# Nanobody substitutions against a Mesorhizobium transposase

The target is a transposase from Mesorhizobium, possibly a single domain of it.

Target sequence: MPRNHVERLEEFREILVATRREGVRNVHHTRDAMRASGFQIGDGDGSSYGAKLKELQEEIEAVDRALEDEKRLALALERAAQPRRPIKPRIVKGT

Starting nanobody, numbered sequentially like the target: DVQLVESGGGLVQPGGSLRLSCAASESIFRIFVMAWYRQGPGEQRELVAVIISGGTPQYADSVKGRFTISRDNAKNMVYLLMSNLRPEDTAVYYCNRSPNGPWGQGTQVTVSS

This is the structural model for those sequences.
Amino acid sequence: MPRNHVERLEEFREILVATRREGVRNVHHTRDAMRASGFQIGDGDGSSYGAKLKELQEEIEAVDRALEDEKRLALALERAAQPRRPIKPRIVKGT
Amino acid sequence: DVQLVESGGGLVQPGGSLRLSCAASESIFRIFVMAWYRQGPGEQRELVAVIISGGTPQYADSVKGRFTISRDNAKNMVYLLMSNLRPEDTAVYYCNRSPNGPWGQGTQVTVSS
Repeated sequence: MPRNHVERLEEFREILVATRREGVRNVHHTRDAMRASGFQIGDGDGSSYGAKLKELQEEIEAVDRALEDEKRLALALERAAQPRRPIKPRIVKGT
Repeated sequence: DVQLVESGGGLVQPGGSLRLSCAASESIFRIFVMAWYRQGPGEQRELVAVIISGGTPQYADSVKGRFTISRDNAKNMVYLLMSNLRPEDTAVYYCNRSPNGPWGQGTQVTVSS
């Protein structure tokens, strides 16, 4: 069955969070390897990475706002589709 | 899971050039620090070059001025342009974002007469 908009956004959020976690790990492991190998840990190193992490965090926050909106829209559509008073069902024969 | 595939190795004469390529899966590339490592016969794997997401390279002293690391974030590619190759550059070359592995097959570079 097709996934609804909320489910699709939740899955995308999981991908973004996993990517952020891996990015932080990658920076730390790479800097440790550079120190162990005697590389100069550098002028300008890390500032570009910080900007990319900030962009990724902003994407996560945008997804959270979209999730909130989709949940409100789904509730509003559900309420608009429901009768205000019960529509009495006919008794179904044979059940 | 992330996949990194190295290619472009071969047999080359001293003083020659090769360009190695590393293909990465689409979702991981633009935020990661990427690196090339090499392992020669009977040697430990050593870090050769590092490139951050903004494109600033760092090199081992043994390859400075001869090797150039670069990346294409739109294509999820990392490259190592090797110039003025020497026999001591003979090694299996690996692309990676984690020094602890797992390591792929790598690509063999052999510099010999």

All structures and binding effects described here are computed, not measured.

## Round 1: F32M, R97W, P99F

In the starting nanobody, the initial reference, F32 (CDR1) lies against target E22, G23 and N26. In CDR3, R97 salt-bridges target E22 and makes a backbone hydrogen bond with N26, while P99 contacts target H29 and A33.

These substitutions are expected to reduce affinity. No reliable binding mode emerges, perhaps because so much changes along one target helix.

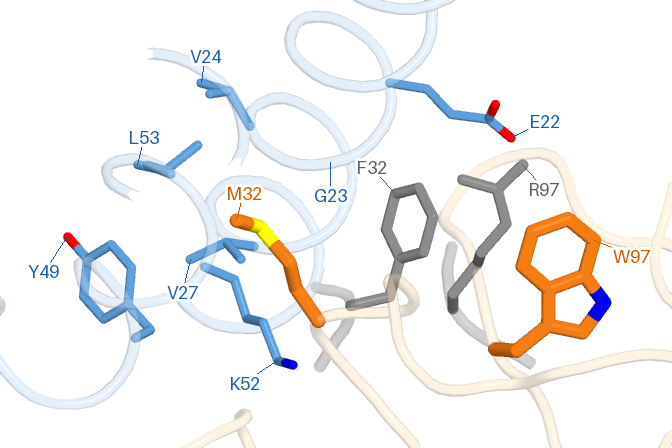
F32M and R97W near target E22, G23 and Y49, with old side chains gray, new ones orange and target residues blue. Dashes in these pictures mark polar contacts in a single prediction; the text counts only contacts that most of the models share.

## Round 2: G54D, T56S

Neither CDR2 residue has a consistent target contact. Predicted affinity stays about level, and the reference stands. D54 hydrogen-bonds to target S48, possibly gaining little over bonding to water, while S56 remains unengaged.

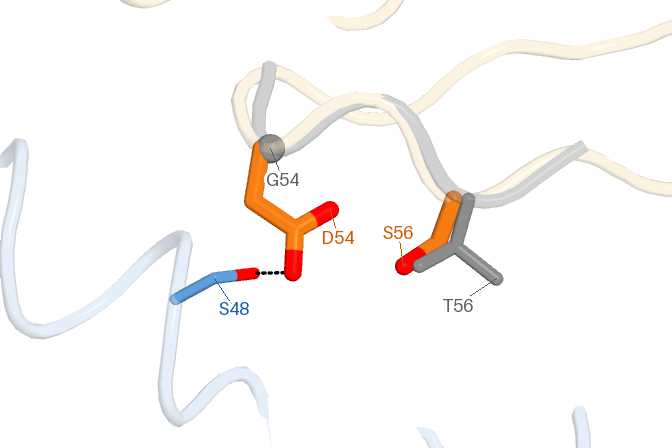
G54D and T56S with target S48.

## Round 3: R30Y, I52F

R30 (CDR1) forms a salt bridge with target E59, and I52 (CDR2) only grazes target S48. The pair is expected to enhance affinity and becomes the reference.

Y30 hydrogen-bonds to target E59 and rests against K52 and E55, while F52 reaches target M34 and D45. Both rings plausibly bury more surface, tyrosine along the aliphatic stems of charged side chains and phenylalanine against methionine. Their separate contributions are unknown.

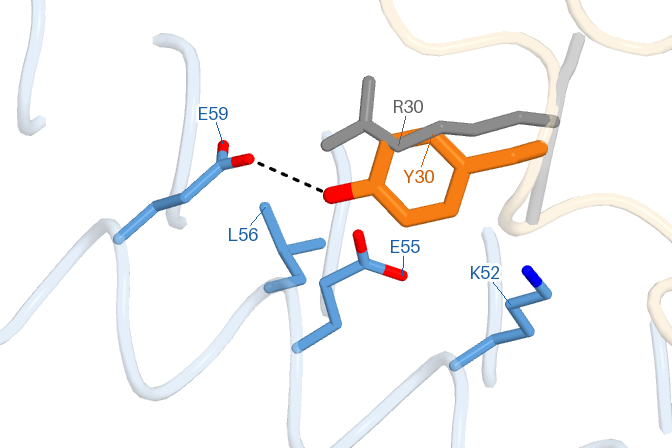
R30Y with target K52, E55, L56 and E59.

## Round 4: Y59W, R97H

Y59 (CDR2) brushes target F39, and in this reference R97 only lightly touches target E22 and N26. A reduction in affinity is expected, so neither substitution is kept.

W59 stays marginal, and H97 makes a backbone hydrogen bond with target N26. Losing arginine's charge near target E22 may matter, though the contacts do not settle it.

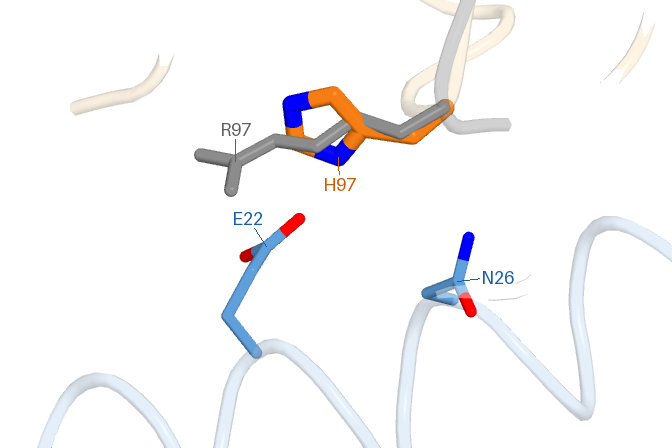
R97H with target E22 and N26.

## Round 5: F32Y, F52P, T56D

F32 covers target T19, E22, G23 and N26, F52 meets target M34 and D45, and T56 (CDR2) skims target D45 and S48. Together the substitutions are expected to reduce affinity and are dropped.

Y32 no longer reaches target T19, P52 contacts target S48 and Y49 instead, and D56 grazes only S48. Uncovering target M34 or placing an acid near D45 could be the cost.

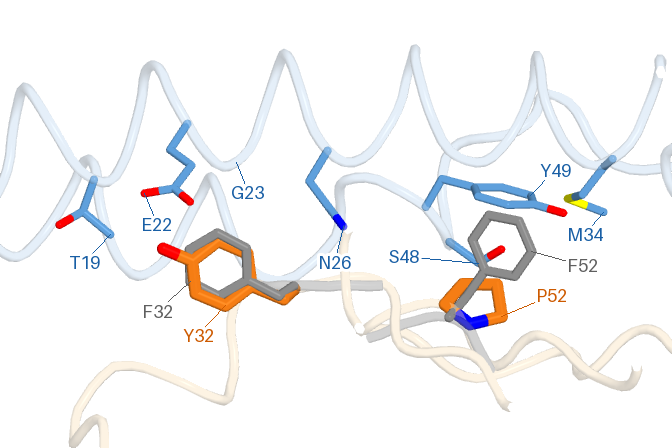
F32Y and F52P with target T19, E22, G23, N26, M34, S48 and Y49.

## Round 6: F52R

F52 sits against target M34 and D45. Arginine here is expected to reduce affinity sharply. The model cannot place this variant with confidence. Despite the acidic D45, a long cation may fit poorly beside target M34 and R31.

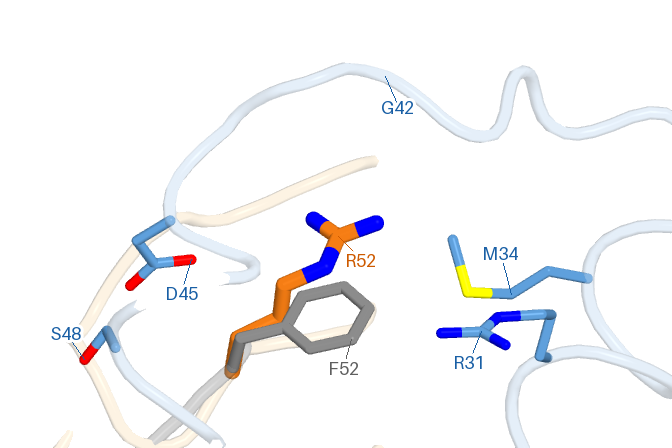
F52R with target R31, M34, D45 and S48.

## Round 7: Q58N

Q58 (CDR2) lies on target M34 and F39. Little change in affinity is expected, and the reference stays. N58 keeps both contacts and hydrogen-bonds to the backbone of target Q40, suggesting that either amide fits.

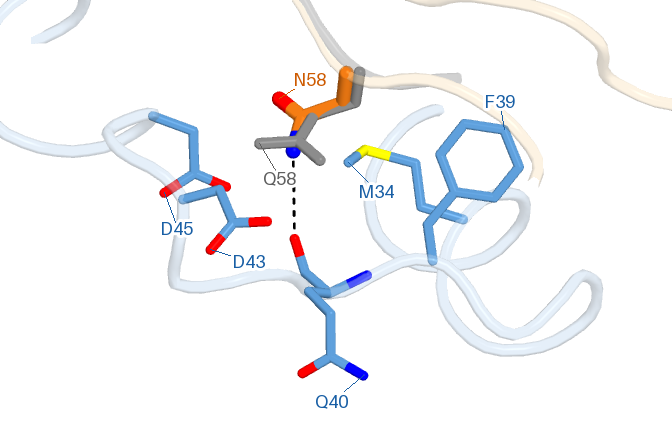
Q58N with target M34, F39 and Q40.

## Round 8: Y30S, I31V, S98G

Y30 engages target K52, E55 and E59, and I31 (CDR1) nestles among target Y49, K52, L53 and L56. S98 (CDR3) has no lasting contact. This set is expected to reduce affinity and is discarded.

S30 just brushes target K52, V31 touches target T19, K52 and L56, and G98 stays clear. The smaller CDR1 side chains probably cover the target helix less well.

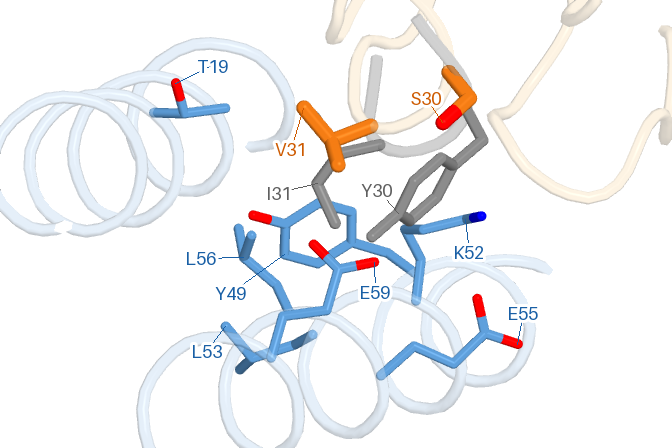
Y30S and I31V with target Y49, K52, L53, E55, L56 and E59.

## Round 9: Y30S, I31V

The same CDR1 residues, which span target Y49 to E59, change without S98G. Again the expected effect is reduced affinity, so the loss does not require that glycine. S30 grazes target K52, and V31 now holds no consistent contact. Lost packing is the likely cause, though its division between the positions is unresolved.

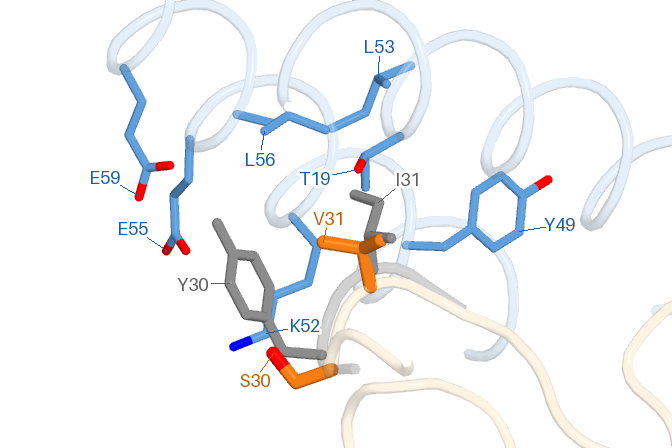
Y30S and I31V with target T19, K52, L53, L56 and E59.

## Round 10: R97W, P99A

R97 lightly touches target E22 and N26, and P99 rests on target H29. Expected affinity falls, leaving the reference in place.

W97 contacts target N26 and makes a backbone hydrogen bond with it, but A99 disengages. Removing either the charge or proline's rigid ring could be responsible.

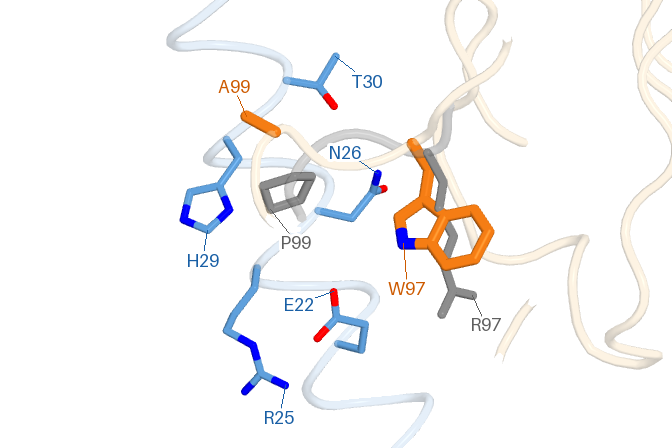
R97W and P99A with target E22, N26 and H29.

## Round 11: F52I, G54L

F52 contacts target M34 and D45, while G54 skims target S48. The pair is expected to reduce affinity and is not retained. No dependable binding mode is found. Isoleucine was poorly engaged here in the starting design, and leucine may crowd the loop.

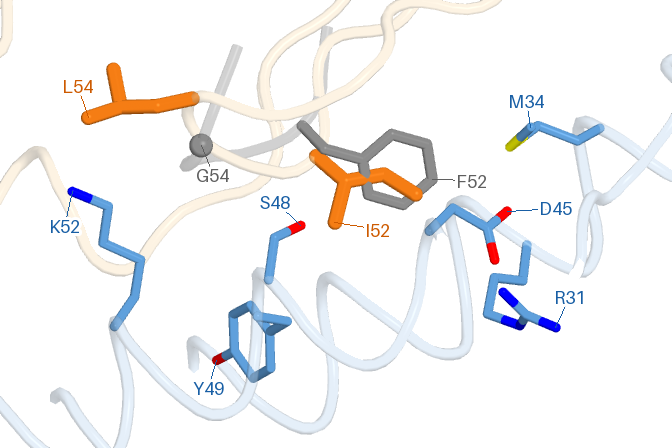
F52I and G54L with target M34, D45, S48 and Y49.

## Round 12: I31N

I31 occupies the largely hydrophobic patch of target Y49, K52, L53 and L56. Asparagine is expected to reduce affinity, so isoleucine stays.

N31 touches only target T19, and neighboring Y30 loses its hold on target K52, E55 and E59. A polar amide probably suits the patch badly, unsettling this part of CDR1.

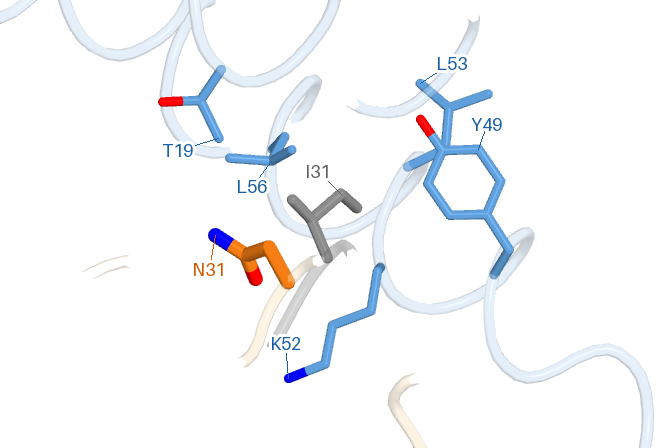
I31N with target T19, Y49, K52, L53 and L56.

## Round 13: F32S, V33T

F32 spans target T19, E22, G23 and N26. V33 (CDR1) contacts target V27 and T30 and makes a backbone hydrogen bond with N26. A large reduction in affinity is expected.

The complex has no convincing predicted arrangement. Adjacent polar groups may be costly to bury against this helix, but neither substitution can be blamed individually.

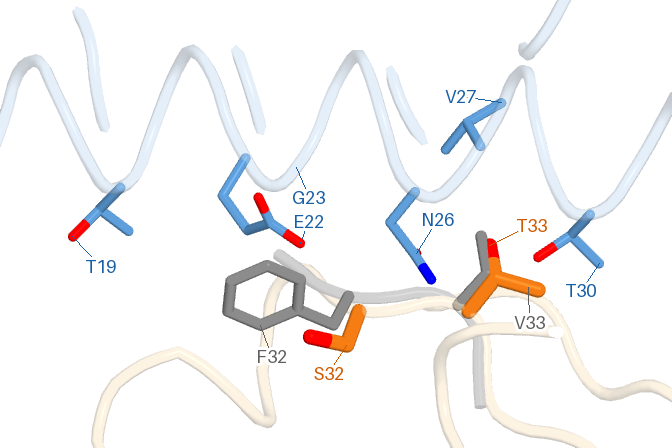
F32S and V33T with target G23, N26, V27 and T30.

## Round 14: F52Y

Here the ring facing target M34 and D45 gains a hydroxyl. Affinity is expected to remain similar, and F52 is retained. Y52 keeps target D45 and hydrogen-bonds to R31, which may offset the lost M34 contact.

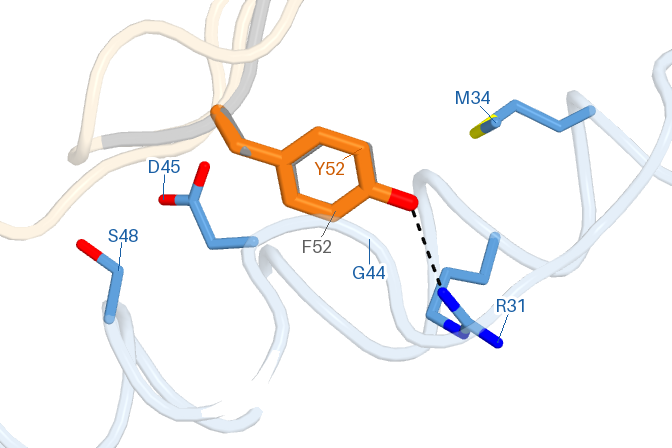
F52Y with target R31, M34 and D45.

## Round 15: F32T

F32 lies across target T19, E22, G23 and N26. Threonine leaves expected affinity about unchanged and is not adopted.

T32 hydrogen-bonds to the backbone of target G23 and contacts G23, V27 and Y49. CDR1 contacts shift, with nanobody F29 meeting target K52 and E55. These gains apparently compensate for the ring, so position 32 need not be aromatic.

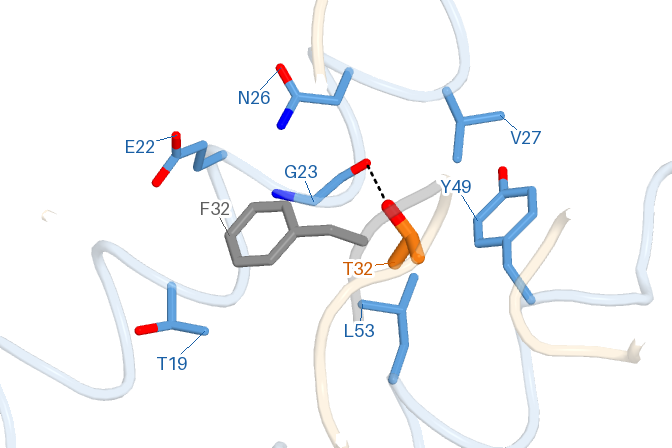
F32T with target E22, G23, N26, V27 and Y49.

## Round 16: S98D

S98 has no regular partner on the target. No appreciable change in affinity is expected, and the reference holds. D98 hydrogen-bonds to target H29, perhaps just repaying the cost of shedding water.

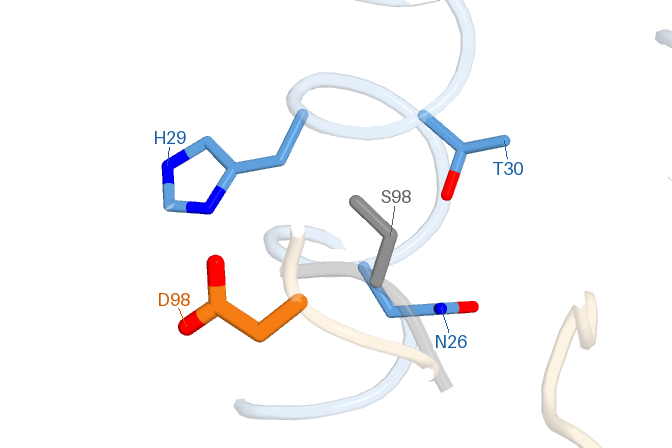
S98D with target N26, H29 and T30.

## Round 17: Y30K, S53W

Y30 contacts target K52, E55 and E59, and S53 (CDR2) also meets K52. The substitutions are expected to reduce affinity and are set aside.

K30 only brushes target K52, pairing with neither glutamate, and W53 reaches nothing beyond K52. Losing the tyrosine's packing is plausibly costly, though tryptophan's bulk may contribute.

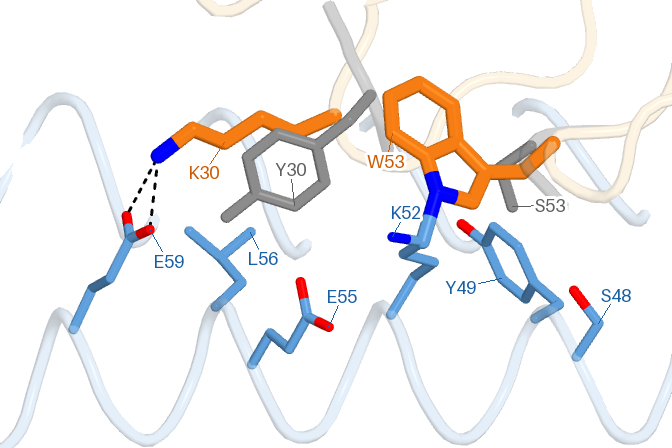
Y30K and S53W with target K52, E55 and E59.

## Round 18: I28Y

I28 (CDR1) touches target T19. Tyrosine is expected to enhance affinity, giving a new reference.

Y28 contacts target L16, T19, L56 and E59, taking over the E59 hydrogen bond from Y30. The likely advantage is reach: the ring spans leucines from both target helices while its hydroxyl finds an acid.

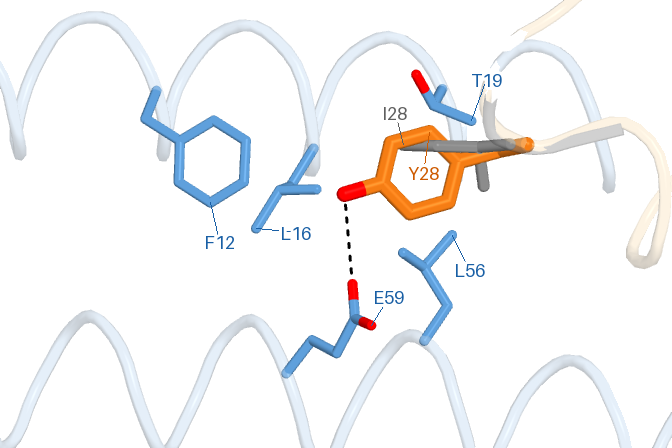
I28Y with target L16, T19, L56 and E59.

## Round 19: S53G, Q58N, Y59L

In CDR2, S53 meets target K52, Q58 lies on target M34 and F39, and Y59 grazes F39. Enhanced affinity is expected, and the substitutions join the reference.

G53 only skims target K52, N58 keeps the same partners, and L59 stays peripheral, while I31 trades target T19 for L53. These contacts do not explain the gain. Q58N alone was neutral earlier, hinting at the other substitutions or the combination.

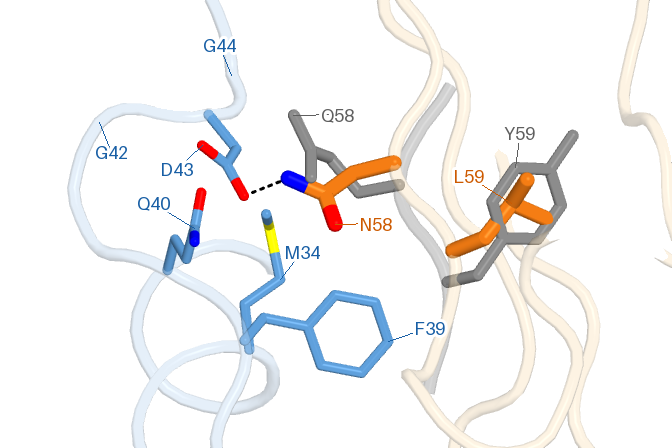
Q58N and Y59L with target M34, F39 and Q40.

## Final design

The best design carries I28Y, R30Y, I52F, S53G, Q58N and Y59L. It is expected to bind far more strongly than the starting nanobody, with moderate confidence in the modelled interface.

Final sequence: DVQLVESGGGLVQPGGSLRLSCAASESYFYIFVMAWYRQGPGEQRELVAVIFGGGTPNLADSVKGRFTISRDNAKNMVYLLMSNLRPEDTAVYYCNRSPNGPWGQGTQVTVSS

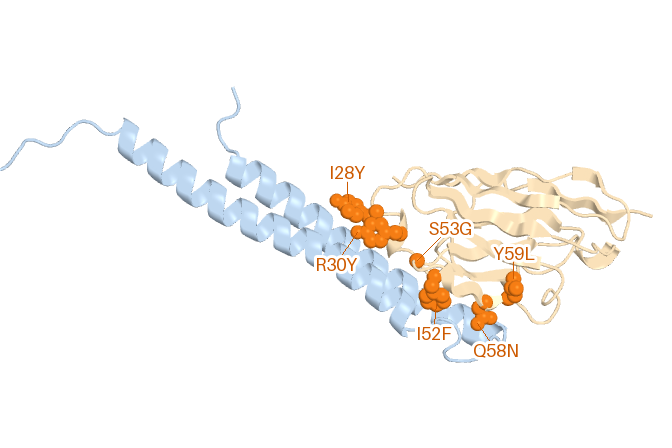
The final complex, with the target pale blue, the nanobody pale orange and substituted side chains as orange spheres.

## What the target wants from a binder

The predictions favor broad CDR1 packing across the target helices. Y28 covers target L16 and L56 and bonds to E59, Y30 lies along target K52 and E55, and hydrophobic I31 meets target L53 and L56. F32 and V33 sit on the helix around target G23 and N26, although threonine is tolerated at 32.

In CDR2, the models prefer phenylalanine or tyrosine at 52, near target M34, and accept either amide at 58. Nanobody L47, V50 and A60, never varied, add nonpolar cover over target M34 and F39. In CDR3, R97 pairs with target E22 and P99 rests on H29 and A33; every combination replacing either lowers predicted affinity.

The clearest substitutions to avoid are arginine at 52 and asparagine at 31. Shrinking 30 and 31 together, or making both 32 and 33 polar, is also disfavored. Added hydrogen bonds from 54, 58 or 98 bring no evident predicted gain by themselves.